Engineer: The target is a SUKH-3 domain containing protein from Streptomyces: MRPRTRPVRHNRSDLMTDNTMAGRWSPKTDRVLREAGWTPQRRVATEQWERTLRESDGFSAHEKVRAFLAEFGGLTFALTGAGAKVALLPFSINPLEGQWESDIFEEMSEYAGTAVYPIGEMAKGHLFLGMAEDGSIFRGRDAVDFFAESGDQALDKLIVGYR

The starting minibinder is: RKREKLENRLYKRIKRLQELLSELRDDELKREFRALIELIEDFWKEILESDDDDDEDLEELIKFADRLIVILFRAVMEEEEEEERRRRR

The predicted pose of the binder on its target:
Amino acid sequence: MRPRTRPVRHNRSDLMTDNTMAGRWSPKTDRVLREAGWTPQRRVATEQWERTLRESDGFSAHEKVRAFLAEFGGLTFALTGAGAKVALLPFSINPLEGQWESDIFEEMSEYAGTAVYPIGEMAKGHLFLGMAEDGSIFRGRDAVDFFAESGDQALDKLIVGYR
Amino acid sequence: RKREKLENRLYKRIKRLQELLSELRDDELKREFRALIELIEDFWKEILESDDDDDEDLEELIKFADRLIVILFRAVMEEEEEEERRRRR
Repeated sequence: MRPRTRPVRHNRSDLMTDNTMAGRWSPKTDRVLREAGWTPQRRVATEQWERTLRESDGFSAHEKVRAFLAEFGGLTFALTGAGAKVALLPFSINPLEGQWESDIFEEMSEYAGTAVYPIGEMAKGHLFLGMAEDGSIFRGRDAVDFFAESGDQALDKLIVGYR
Repeated sequence: RKREKLENRLYKRIKRLQELLSELRDDELKREFRALIELIEDFWKEILESDDDDDEDLEELIKFADRLIVILFRAVMEEEEEEERRRRR
């Protein structure tokens, strides 16, 4: 018999992380990120993405987006099913999803009041994701809206299923 | 206005459509969406063979491709939901 009260073996950050302490995200988000290849020390090169998007579209990466892409760039998430509040949708963190889409990111920048840099897509390319200079996240294609206050919050929303 | 940008945007959407099509399992539906993707490619070819550089036609074709991406994505997700229901039996 395997009752739900049986301890599940986790590292201490999972057990000590709740919404009121110091965790970056929920325990579910931590697990999904790790399953996708994330580790706390993950660092990928961003220079080729930056060069490509500068040459094709004139995008200029700001400090916060560069840090975000170094940690999470290249990760893909094939999520399906019910989330906490909304259905889970697949998404990916890949700034090249914004290549040739400078018009849409110009719209996001006007909405945000500051430059927004591409960071990926959700729903198999239905919506683009971008990060403003202060780290806040916007999404859109035809219409643009605010999505999250930070990259960490955006990941938590996408993985847990909040809108 | 850069013709190259519009053609790259259209190419990008066609590749996304082809990727989504490969995920669809219903053969009849797959054939129908393939025909629509081929129609986009045929229209693009006609624009390229035109003696005029008509960016408006490319922009409208991109809008059509974007709408088709939404429709095809929904079809793929509906198949996934049906499969999940069958697995729960």

Analyst: All structures and outcomes here are computed predictions, untested by experiment.

Engineer: Does R67->K in the binder favour binding or disfavour it?

Analyst: Neither, the prediction suggests. On helix 3, neither side chain steadily contacts the target. The starting design remains our baseline.

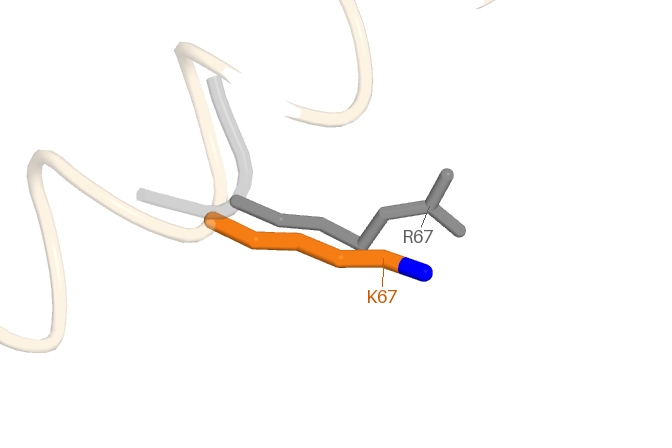
R67->K, with the old side chain gray and the new orange; target residues, blue when drawn, are too distant here. These views use one predicted model apiece and draw its polar contacts as dashes; a bond that most other predictions lack is treated as absent in the text.

Engineer: If we make Q18->R, do we lose affinity?

Analyst: No, predicted affinity is kept. This helix 1 position has no lasting target contact either way. The baseline stays.

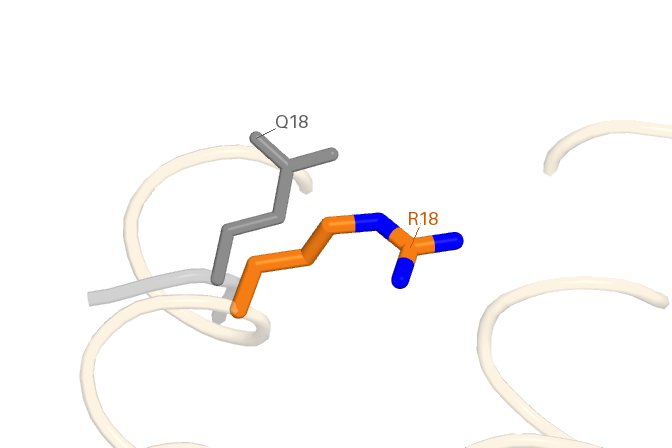
Q18->R, with no target residue near enough to draw.

Engineer: Would you estimate that N8->F with R16->H strengthens, weakens or preserves binding?

Analyst: Strengthens, by this estimate, and both helix 1 mutations join the baseline. F8 lies against target W100 as asparagine did, and its ring may suit tryptophan better. Position 16 trades a salt bridge to target E97 and packing against K124 for contact with G125.

Binder R9 gains bonds to target D103 and the W100 backbone, and binder I69 meets target R141, while binder L20 and V70 lose packing. Neither mutation can take sole credit.

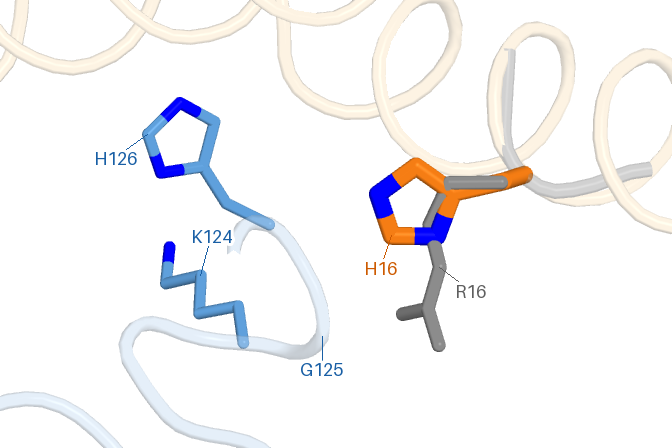
R16->H near target K124, G125 and H126, with the old binder overlaid on the new pose.

Engineer: What would you anticipate from H16->A, D66->L and I69->T?

Analyst: A large decline in predicted binding, so we keep the baseline. H16 rested against target G125, while D66 and I69 on helix 3 pressed against target R141, D66 forming a salt bridge. Leucine cannot supply that charge, which may matter, but the variant cannot be placed reliably.

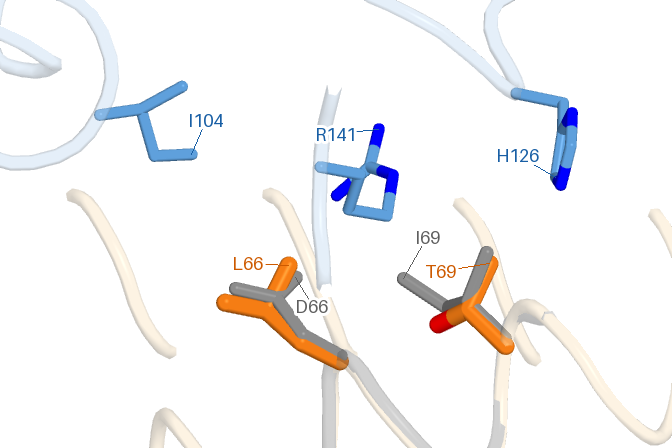
D66->L and I69->T overlaid on the earlier pose, near target I104, H126 and R141.

Engineer: Is binding preserved with F73->T?

Analyst: Yes, essentially preserved in the prediction. The helix 3 ring lay against target L89, A123 and H126, whereas threonine only grazes the latter two. New contacts from binder H16, L20 and V76 to target K124 may compensate. The baseline keeps F73.

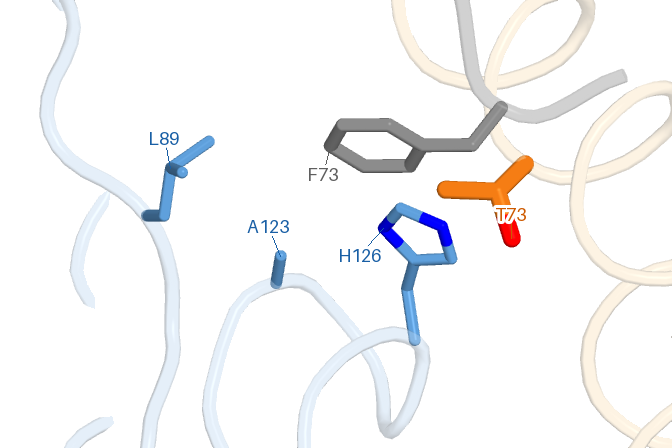
F73->T beside target L89, A123 and H126.

Engineer: Does R9->K with R13->P favour binding or disfavour it?

Analyst: Strongly disfavours it, as modelled, so neither is kept. On helix 1, R9 lay against target W100, hydrogen-bonded to its backbone and paired with E101 and D103. Binder R13 also paired with E101. No dependable pose emerges. Lysine may not reproduce arginine's hydrogen bonds, and proline probably disrupts the helix.

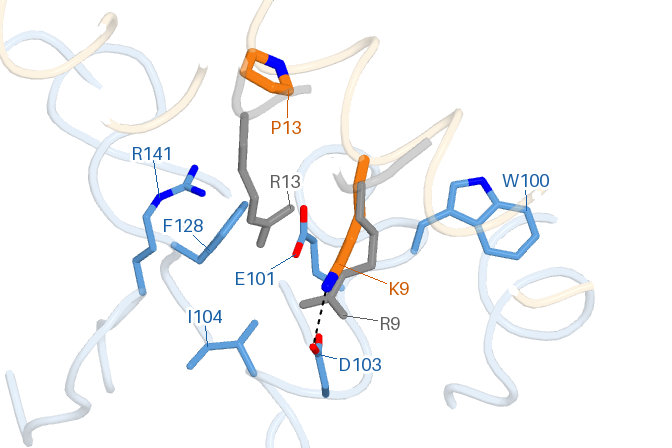
R9->K and R13->P near target W100, E101 and D103.

Engineer: If we make R9->A and R13->Q, do we lose affinity?

Analyst: Yes, predicted affinity falls sharply, and the baseline stands. The binder's placement is again uncertain. Both replacements suit helices, which points to the lost arginine contacts around target E101 and D103 as the likely cause.

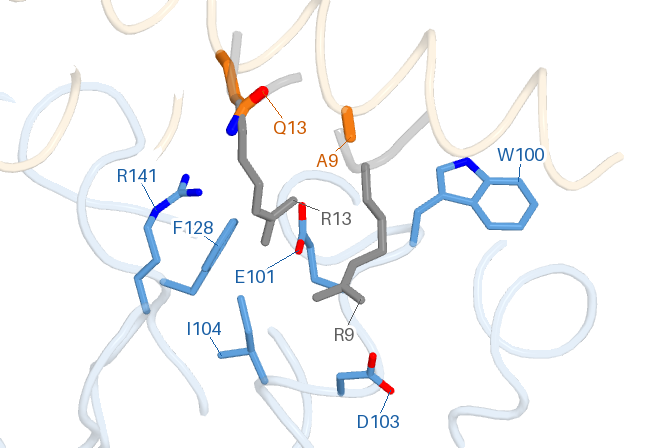
R9->A and R13->Q near target W100, E101 and D103.

Engineer: What is your best estimate for F73->S: stronger, weaker or preserved binding?

Analyst: Preserved, by this estimate, leaving the baseline unchanged. Serine contacts target K124 in place of L89, A123 and H126, while binder V70 and M77 pick up target H126 and P90, respectively. The ring appears dispensable here.

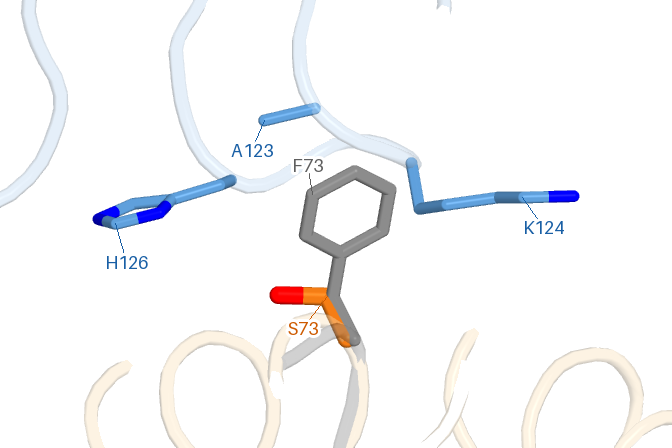
F73->S near target A123, K124 and H126, with the old binder overlaid on the new pose.

Engineer: What outcome would you expect from D66->T with R67->Y?

Analyst: A steep decline in modelled binding, so both are dropped. T66 loses the packing and salt bridge with target R141 and only brushes D142. Binder Y67 lacks even arginine's faint contact with D142. Binder K5, E23 and I69 also lose links to target S102, K124 and R141, respectively. Losing the acid may be responsible, though this step does not isolate it.

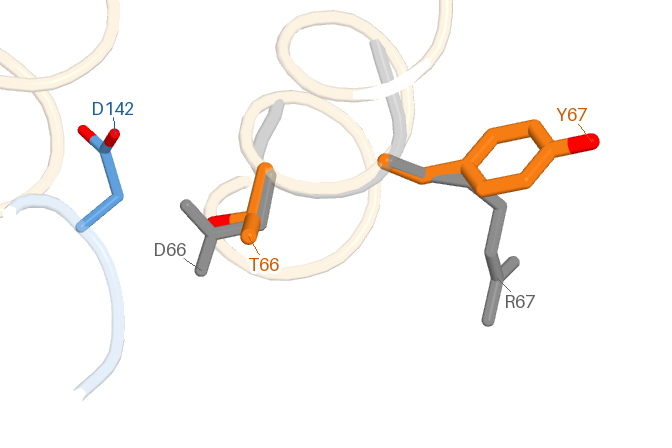
D66->T and R67->Y near target D142, with the old binder overlaid on the new pose.

Engineer: Is binding preserved with K5->R and R13->W?

Analyst: No, it is predicted to be greatly reduced, and the baseline holds. K5 on helix 1 engaged target W100, S102 and D103. Arginine keeps that charge, whereas bulky tryptophan cannot replace R13's salt bridge to target E101. That is the likelier problem, but there is no trustworthy pose to inspect.

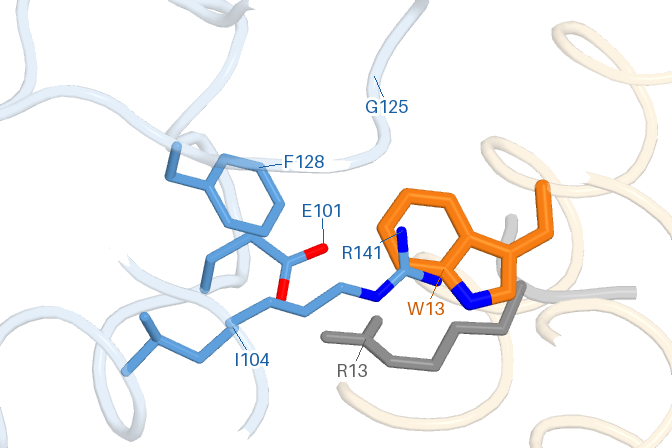
R13->W near target E101, F128 and R141.

Engineer: Do H16->V, F43->K and V70->H favour binding or disfavour it?

Analyst: They favour it in the prediction, and all enter the baseline. On helix 3, V70 only skimmed target H126 and D142. H70 hydrogen-bonds to H126, which binder I69 now also contacts. V16 exchanges histidine's packing against target G125 for light touches there and at K124 and R141. Position 43, on helix 2, has no steady target contact either way. The new hydrogen bond plausibly helps, but its share is unknown.

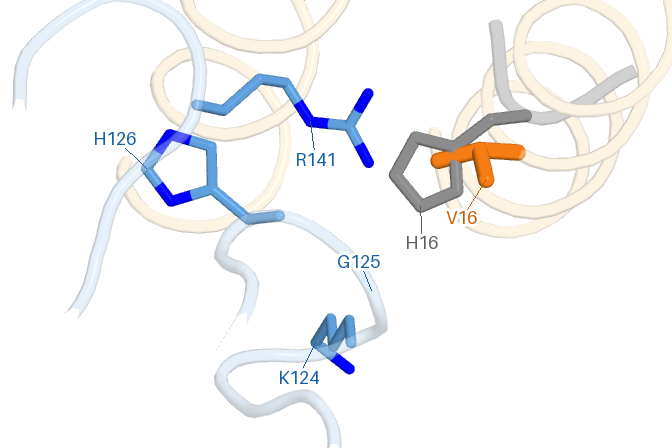
H16->V near target K124, G125, H126 and R141.

Engineer: If we make F8->Y, H70->T and F73->Y, do we lose affinity?

Analyst: Yes, computed affinity falls, so none is kept. Y8 still meets target W100, and Y73 retains target L89, A123 and H126 but loses K124. T70 gives up the hydrogen bond to target H126, perhaps because it is too short, which may explain the decline.

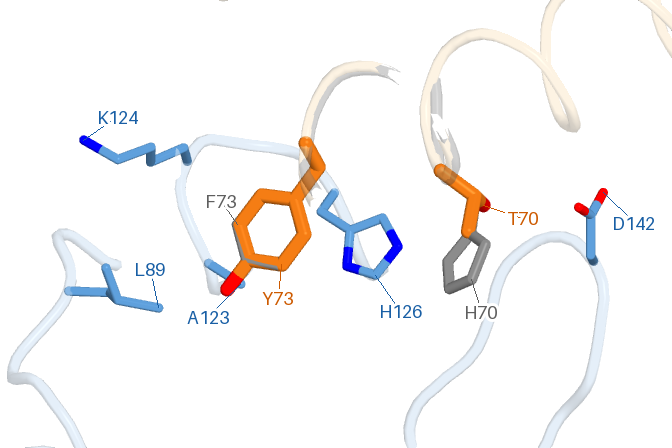
F73->Y and H70->T near target L89, A123, K124 and H126.

Engineer: Would R13->F with I69->Q strengthen, weaken or preserve binding?

Analyst: Weaken it greatly, by this estimate, so the baseline stays. Phenylalanine cannot form a salt bridge with target E101, and polar glutamine may poorly replace isoleucine against target H126 and R141. The new contacts are unresolved.

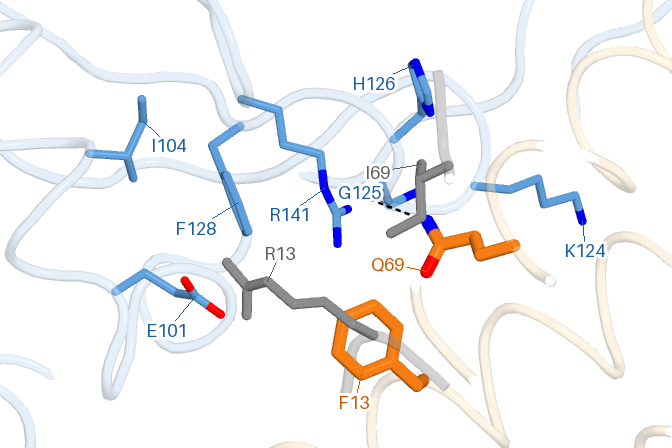
R13->F and I69->Q near target E101, H126 and R141.

Engineer: What would you anticipate from R9->M, K12->E and E80->K?

Analyst: A large predicted decline, and none carries forward. M9 retains only the packing against target W100. K12 on helix 1 bonded to the target's E97 and Q99 backbones and paired with E101. Glutamate instead faces E101's like charge, despite pairing with target R141. On helix 3, K80 loses E80's salt bridge to target K124. The pose shifts, and binder H70 loses its hydrogen bond.

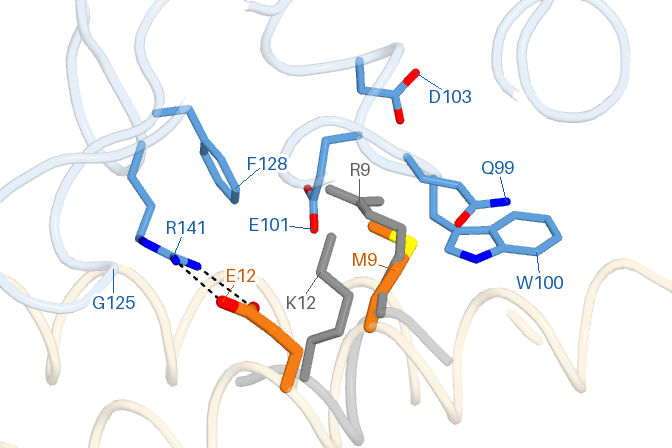
K12->E and R9->M near target W100, E101, D103 and R141.

Engineer: Is binding preserved with E19->K?

Analyst: Preserved and improved, as modelled, making this the baseline. Neither residue at this helix 1 position steadily contacts the target, though binder K12 now reaches target W100. Extra positive charge may suit the acidic site, but the contacts offer no direct explanation.

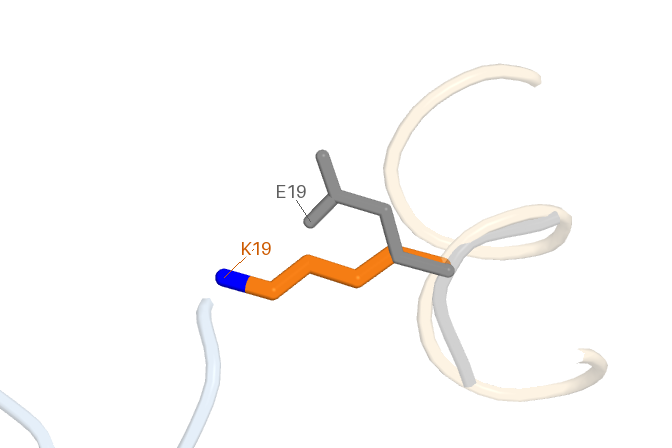
E19->K, with no target residue near enough to draw.

Engineer: Does R13->Y favour binding or disfavour it?

Analyst: Strongly disfavours it in the prediction, so R13 stays. Tyrosine lies against target E101 and hydrogen-bonds to it, but the salt bridge is gone. Binder R9 gains packing with E101, while binder F73 loses target K124. This lone mutation suggests that arginine's charge matters, even close to the positive target R141.

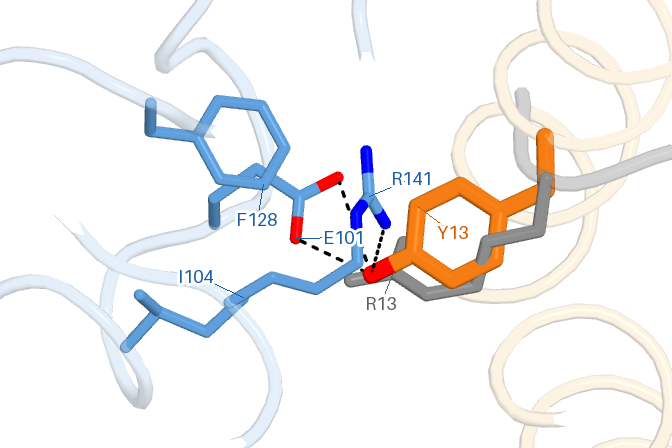
R13->Y near target E101, I104, F128 and R141.

Engineer: Which design comes out best?

Analyst: The one carrying F8, V16, K19, K43 and H70, predicted to bind far better than the start: RKREKLEFRLYKRIKVLQKLLSELRDDELKREFRALIELIEDKWKEILESDDDDDEDLEELIKFADRLIHILFRAVMEEEEEEERRRRR

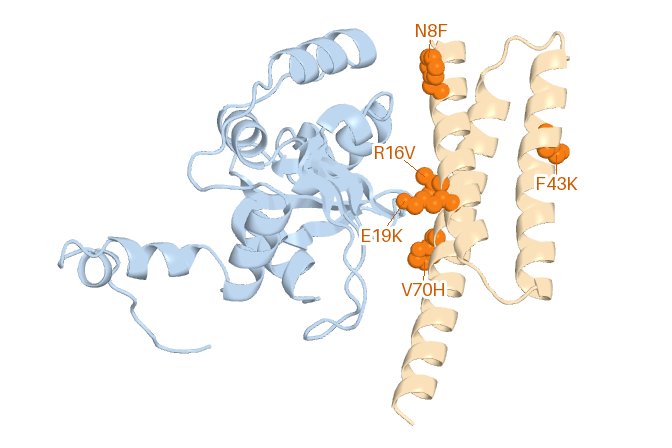
The final complex, with the target pale blue, the binder pale orange and changed side chains as orange spheres.

Engineer: What does this target want from a binder?

Analyst: The predictions favour positive side chains on helix 1, with K5, R9, K12 and R13 around target W100, E101 and D103. The evidence is clearest for R13, and lysine at 19 helps without steady contact. The favoured design also sets aromatic F8 against target W100, compact V16 against target G125, and acidic E23 and E80 beside target K124.

On helix 3, they favour acidic D66 at target R141, hydrophobic I69 against target H126 and R141, and H70 hydrogen-bonding to target H126, although these preferences come from combined mutations. Binder position 73 tolerates small polar residues. The changes to avoid are those that remove or reverse the positive charges facing target E101, put proline in helix 1, or strip away the partners of target R141.